User: The target is a glutathione S-transferase C-terminal domain-containing protein from Pseudomonadota: MAYMVAFEIHPLNNLRVLNRLGTQFDADDDAVAQWFVHWVTATFDPLEAMLAGSRETGQFCHGDAPTLADICLYSQIWNNQRFSIPIETWPTIARIFSDLDGLPGFRNAAPPNQPDAE
The starting minibinder is: SVSEPELVDLALKFLKAIRKDLVKEAKKKGLKKKDIWDENTDANMAFAQAAMEAKAVGGSKKELKKIFKRYLGSDLSPAEEKLIDEAVDILSQ

Backbone model:
Amino acid sequence: MAYMVAFEIHPLNNLRVLNRLGTQFDADDDAVAQWFVHWVTATFDPLEAMLAGSRETGQFCHGDAPTLADICLYSQIWNNQRFSIPIETWPTIARIFSDLDGLPGFRNAAPPNQPDAE
Amino acid sequence: SVSEPELVDLALKFLKAIRKDLVKEAKKKGLKKKDIWDENTDANMAFAQAAMEAKAVGGSKKELKKIFKRYLGSDLSPAEEKLIDEAVDILSQ
């Protein structure tokens, strides 16, 4: 179900693809941002509907314990921050992210909370 | 299966381990903090992708380890290799 992030967004929006848009097609930062936002929206819209409507959705994507889907969702949402994509567009996703961010394992692994001297 | 919470824990540990190596490599190559941010997230996605594929197809420890290596590459630290071996052990049960 929530595997859509790993297999629909990430192959099109990973760093190698975004850099290639610039080097091969001369995409500027605005064009790269539009590309990124497009694929996030194209997947998060149906993902939101599925999570909101599914009886399997609990505190997290699949019940009340985190799964690999939650790893992918959490990581994707932090990637979205680089492009200022508001998470409030997808209220179920936003709630799940908030619950995941309340877990020490997830919060301590988040890019802003990683130890970083530079 | 009963392995999902353990796999999540290993994925989070892998993210922390790969981050340490990415920061070291970024400093050596003069890369910025934001560039390693994306690679750190990509590596965690790759671990989750490998685990989901391994769970779906099954197989021997050797075969499952090949799946992880395909997604994650061959230039991994001993700590990262240990986490992959732990994930393979769980998935081969």
């Amino acid at each position: 179900m929530a595997y859509m992030v790993a297999f629909e967004i990430h192959p099109l929006n990973n760093l190698r693809v975004l850099n290639r848009l610039g080097t091969q097609f001369d995409a500027d930062d605005d064009a790269v941002a539009q590309w990124f936002v497009h694929w996030v929206t194209a997947t998060f819209d149906p993902l939101e509907a599925m999570l909101a409507g599914s009886r399997e959705t609990g505190q997290f994507c699949h019940g009340d314990a985190p799964t690999l889907a939650d790893i992918c969702l959490y990581s994707q949402i932090w990637n979205n921050q680089r492009f200022s994509i508001p998470i409030e567009t997808w209220p179920t996703i936003a709630r799940i992210f908030s619950d995941l961010d309340g877990l020490p394992g997830f919060r301590n692994a988040a890019p802003p909370n990683q130890p970083d001297a530079e | 299966s009963v392995s999902e919470p353990e796999l999540v824990d290993l994925a989070l540990k892998f993210l922390k381990a790969i981050r340490k190596d990415l920061v070291k490599e970024a400093k050596k190559k003069g890369l910025k903090k934001k560039d390693i941010w994306d690679e750190n997230t990509d590596a965690n996605m790759a671990f989750a992708q490998a685990a989901m594929e391994a769970k779906a197809v099954g197989g021997s420890k050797k075969e499952l380890k090949k799946i992880f290596k395909r997604y994650l590459g061959s230039d991994l630290s001993p700590a990262e290799e240990k986490l992959i071996d732990e994930a393979v052990d769980i998935l081969s049960q």
Where do they meet?

Model: Binder helix 1 lies against target P66, T67, L68, I71 and F106. Helix 2 runs across target F7, H10, L15, S75 and R82. All structures and binding outcomes here are computed, not measured.

User: Binder D38 touches target L15 and forms a salt bridge with R82, while binder T41 touches S75 and hydrogen-bonds to N79. How does D38F with T41A affect binding?

Model: Predicted binding improves, making this the best design so far. F38 contacts target L15, F36, N79 and R82, and A41 keeps S75. Burying a ring in this partly nonpolar patch may outweigh the lost polar bonds, though the substitutions are not separated.

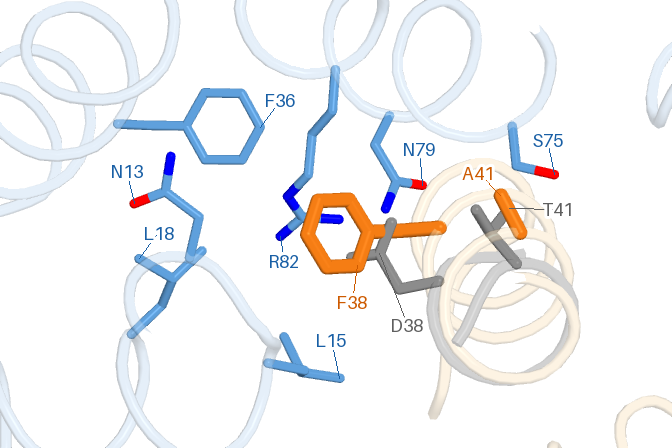
D38F and T41A near target L15, F36, S75, N79 and R82, with old side chains gray, new ones orange and target residues blue. Throughout, dashed lines are the polar contacts of just the one model drawn; a bond that most other predictions lack is treated as absent in the text.

User: Binder F38 sits in that patch, and E39 touches target L15. Would F38S with E39R tighten or loosen the grip?

Model: Loosen it, the prediction says, so neither stays. R39 still touches target L15, but S38 offers only a hydrogen bond to R82. Losing the ring's packing is the likely cost.

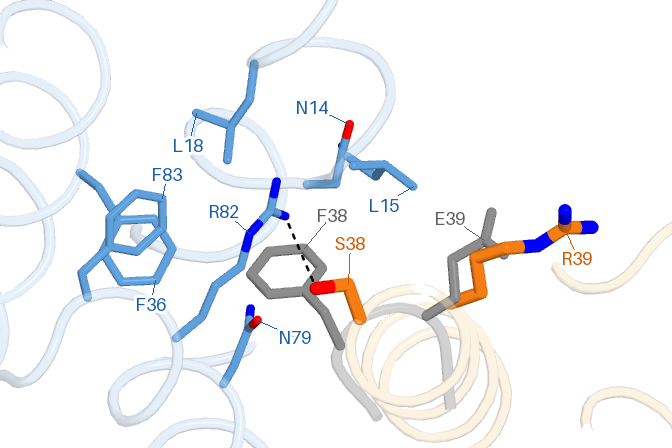
F38S and E39R near target L15, F36 and R82.

User: Binder K34 grazes target R82, with which D35 forms a salt bridge. Gain, loss or no change from K34M with D35V?

Model: A predicted loss, and both are dropped. M34 rests against R82, while V35 merely brushes target L15. The added packing probably cannot replace the charge pair.

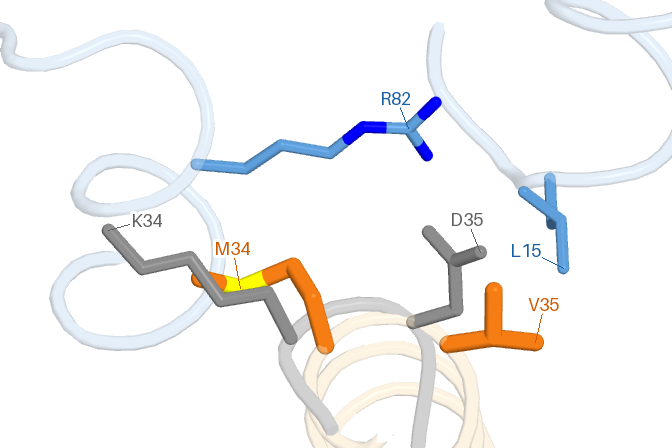
K34M and D35V beside target L15 and R82.

User: Binder D42 hydrogen-bonds to target H10 and touches N14. What comes of D42L together with D35Q, at the residue paired with R82?

Model: Predicted binding is impaired, so neither is kept. L42 retains both neighbours without the hydrogen bond, and Q35 loses the salt bridge. Either could be responsible.

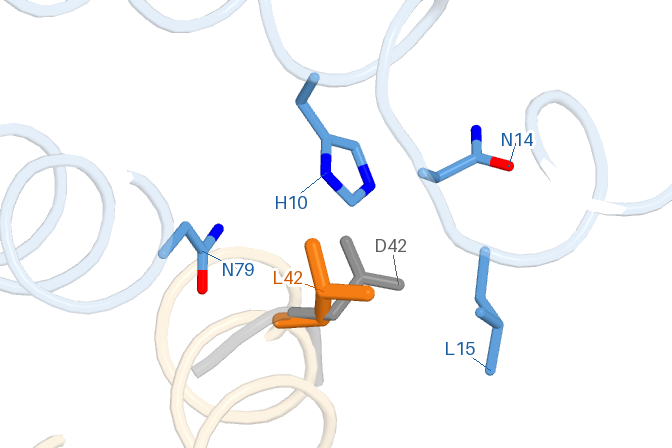
D42L beside target H10 and N14.

User: Binder L12 lies on target I71, G105 and F106, and K33 pairs with E118. Would L12M with K33P tighten or loosen the hold?

Model: It is expected to loosen, and both are discarded. M12 keeps only I71, and P33 touches A117 and E118 without a charge. Binder D35 also loses its salt bridge, so packing and charge may both matter.

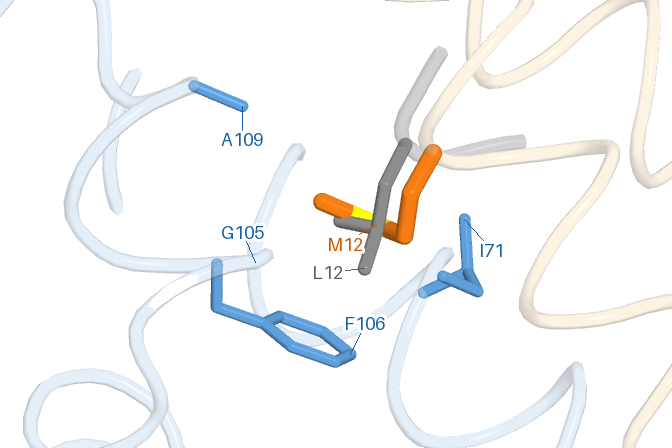
L12M near target I71, G105 and F106.

User: Binder N40 hydrogen-bonds to target Q114. Gain, loss or no change from N40Q?

Model: Essentially no predicted change, so N40 stays. Q40 trades that bond for contact with target P111, which suggests the bond is replaceable.

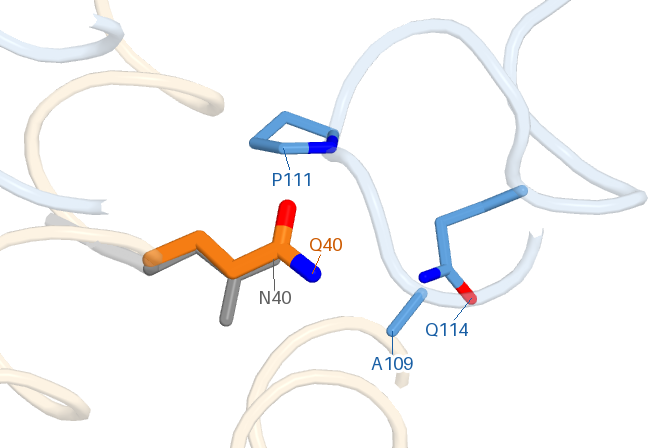
N40Q near target P111 and Q114.

User: Binder L7 rests against target L68. How would you characterise L7S?

Model: Predicted binding is greatly impaired, so L7 stays. S7 still touches L68, so the contacts alone do not explain the drop. A small polar side chain probably covers leucine poorly and may destabilise the helix.

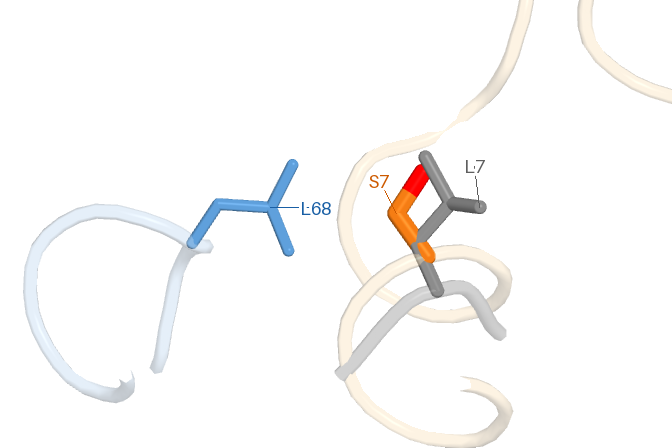
L7S beside target L68.

User: Binder V8 nestles among target P66, T67, I71 and F106, while A46 grazes H10. Tighter or looser with V8F and A46M?

Model: Much looser in the model, and neither is retained. F8 loses T67, binder L12 loses I71, and M46 still hardly reaches H10. The ring may be too bulky for this spot.

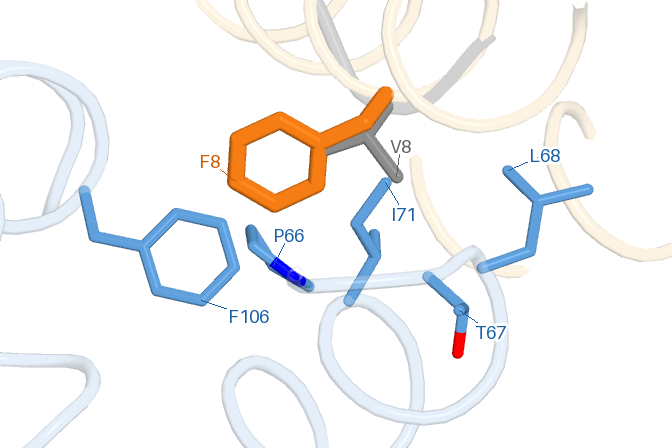
V8F among target P66, T67, I71 and F106.

User: With V8 in that same hollow and K33 paired with target E118, is V8T with K33N a gain, a loss or no change?

Model: A computed loss, so both are dropped. T8 loses target F106, and N33 makes no lasting contact. Threonine has valine's shape, but its hydroxyl may suit these nonpolar surroundings poorly. The lost salt bridge could also contribute.

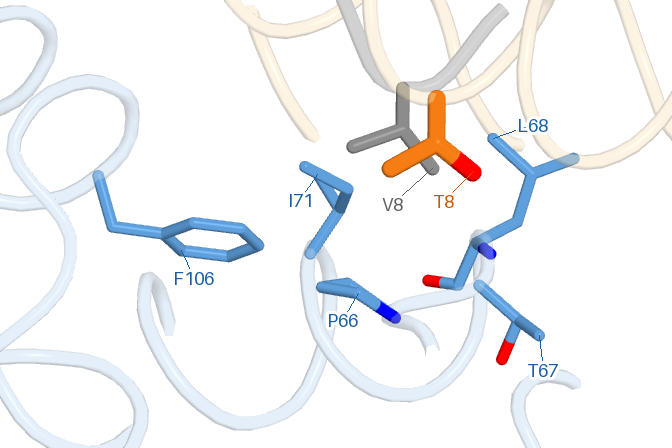
V8T among target P66, T67, I71 and F106.

User: Binder D42 still bonds to target H10 and touches N14. What does D42Y do to binding?

Model: Predicted binding is about unchanged, and D42 remains. Y42 keeps only N14, so the bond to H10 appears dispensable.

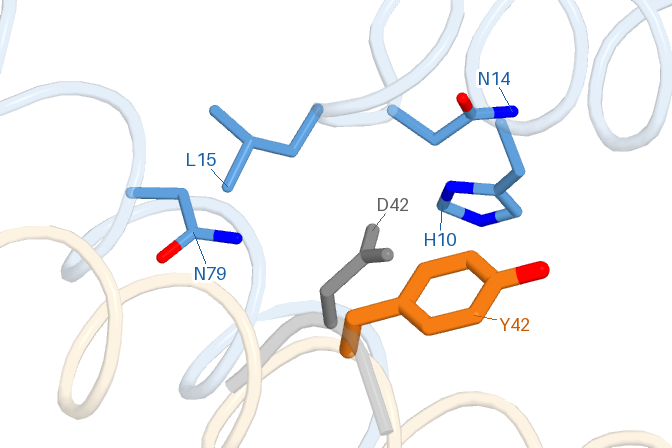
D42Y near target H10 and N14.

User: Binder A11 touches target I71. R19 bonds to the P111 backbone, touches Q114 and pairs with D116. Would A11I with R19Q tighten or loosen the grip?

Model: Loosen it greatly, by prediction, and neither stays. I11 still touches I71, while Q19 only skims target A109, A110 and P111. Glutamine lacks arginine's reach and charge, a plausible cause, though isoleucine may also crowd the interface.

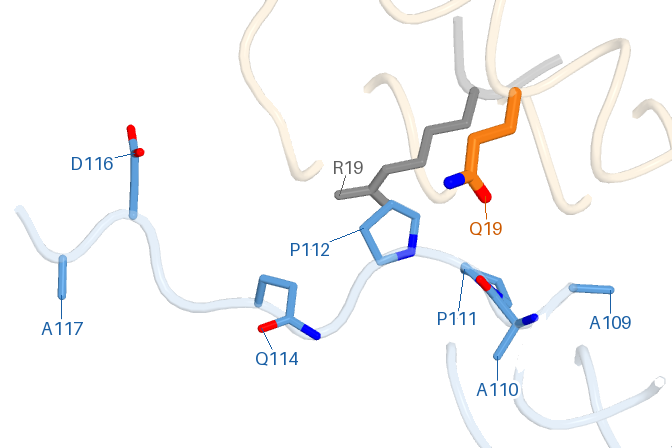
R19Q near target P111, Q114 and D116.

User: Binder V8 fills its hollow by target T67, and A48 only grazes I71 and C72. Gain, loss or no change from V8L with A48M?

Model: A large predicted loss, so both are discarded. M48 now meets target L68, I71 and C72, but L8 and binder E4 both lose T67. The extra bulk may push the helices out of position.

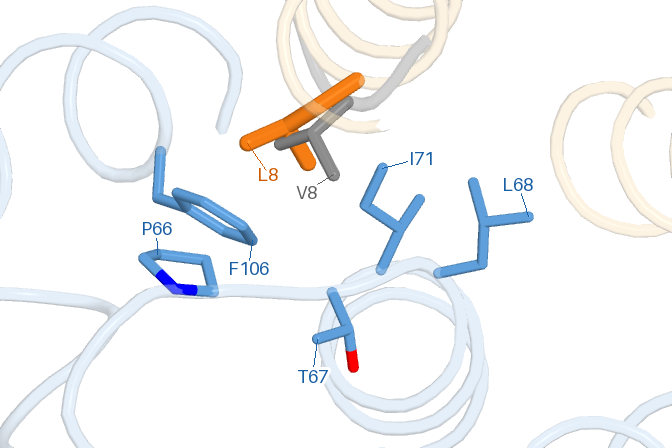
V8L among target P66, T67, I71 and F106.

User: Binder L15 touches target A109, and D42 contacts H10 and N14. How does binding respond to L15N with D42E?

Model: It is predicted to improve, giving a new best design so far. Binder N15 hydrogen-bonds to target Q114. E42 keeps both neighbours and swaps the H10 bond for one to the target's L15 backbone. Either new bond could account for the gain.

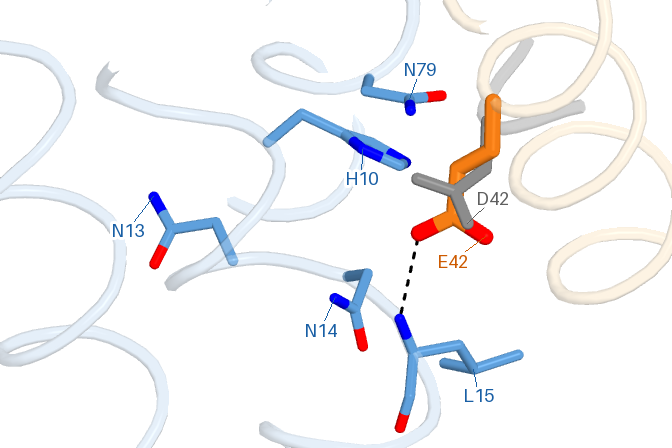
D42E near target H10, N14 and L15.

User: Binder L7 lies on target L68, and E42 has that backbone bond. Tighter or looser with L7Y and E42S?

Model: Looser, as modelled, so neither is kept. Y7 still touches L68, but binder E4 no longer packs there. S42 bonds to target N79 and gives up H10, N14 and L15, probably because it is too short.

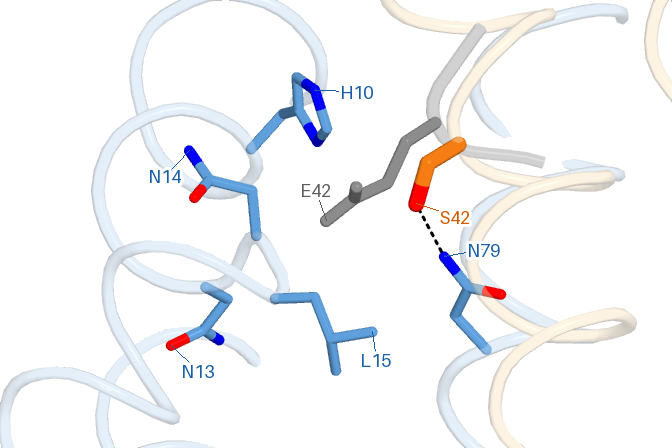
E42S near target H10, N14, L15 and N79.

User: Binder V8 contacts target P66, T67, I71 and F106, and A41 touches S75. Gain, loss or no change from V8T with A41F?

Model: A large computed loss, and both are dropped. T8 keeps only P66 and I71. F41 adds target W78 and P111, but binder N15 and R19 lose their hydrogen bonds. The ring may wedge the surfaces apart, compounding a poor fit for threonine.

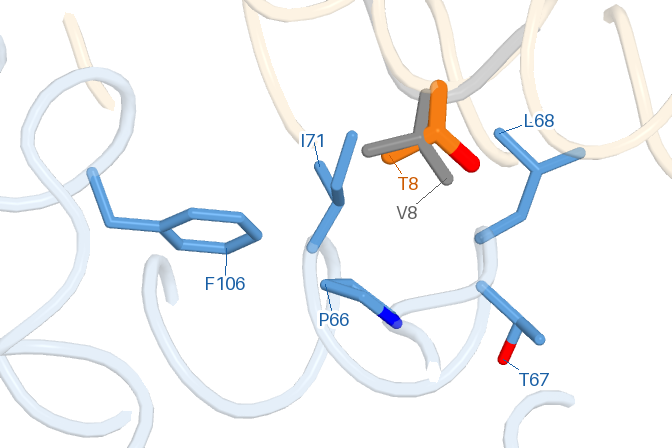
V8T among target P66, T67, I71 and F106.

User: Binder N44 hydrogen-bonds to target S75. What is the effect of N44M?

Model: Predicted binding improves, and M44 is kept. It lies against target I71, while binder M45 gains C72 and N15 gains A109. Extending the nonpolar contact seems worth more than the lost hydrogen bond.

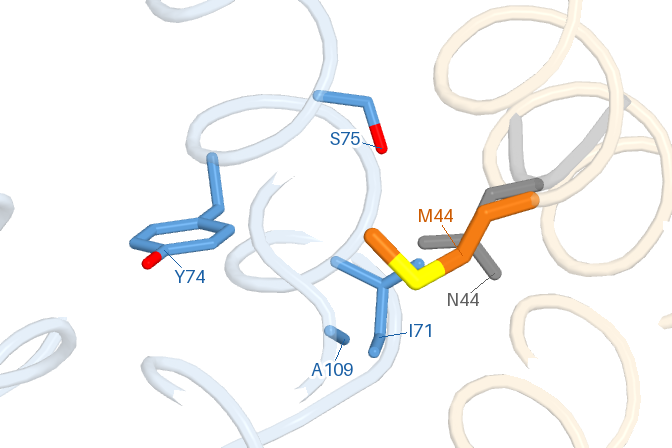
N44M near target I71 and S75.

User: Which design is best overall, and what does this target want?

Model: The best carries L15N, D38F, T41A, D42E and N44M, and is predicted to bind far better than the start: SVSEPELVDLALKFNKAIRKDLVKEAKKKGLKKKDIWFENAEAMMAFAQAAMEAKAVGGSKKELKKIFKRYLGSDLSPAEEKLIDEAVDILSQ

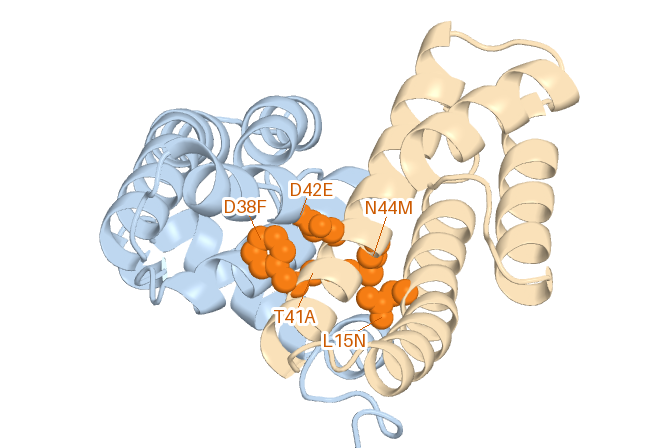
The final complex, with the target pale blue, the binder pale orange and side chains that differ from the start as orange spheres.

The predictions favor well-fitted nonpolar side chains over target L68, I71 and F106: binder L7, V8, L12 and M44. They also favor an aromatic ring at binder 38, against target L15 and F36. Around these, they favor binder R19 reaching the P111 backbone, D35 pairing with R82, and N15 and E42 supplying hydrogen bonds. Binder positions 40 and 42 tolerate some variation.

The predictions argue against serine at binder 7, a larger or polar residue at 8, added bulk at 11, 41 or 48, and loss of charge at 19 or 35. Only the warning about serine rests on a lone substitution, so the others are less certain.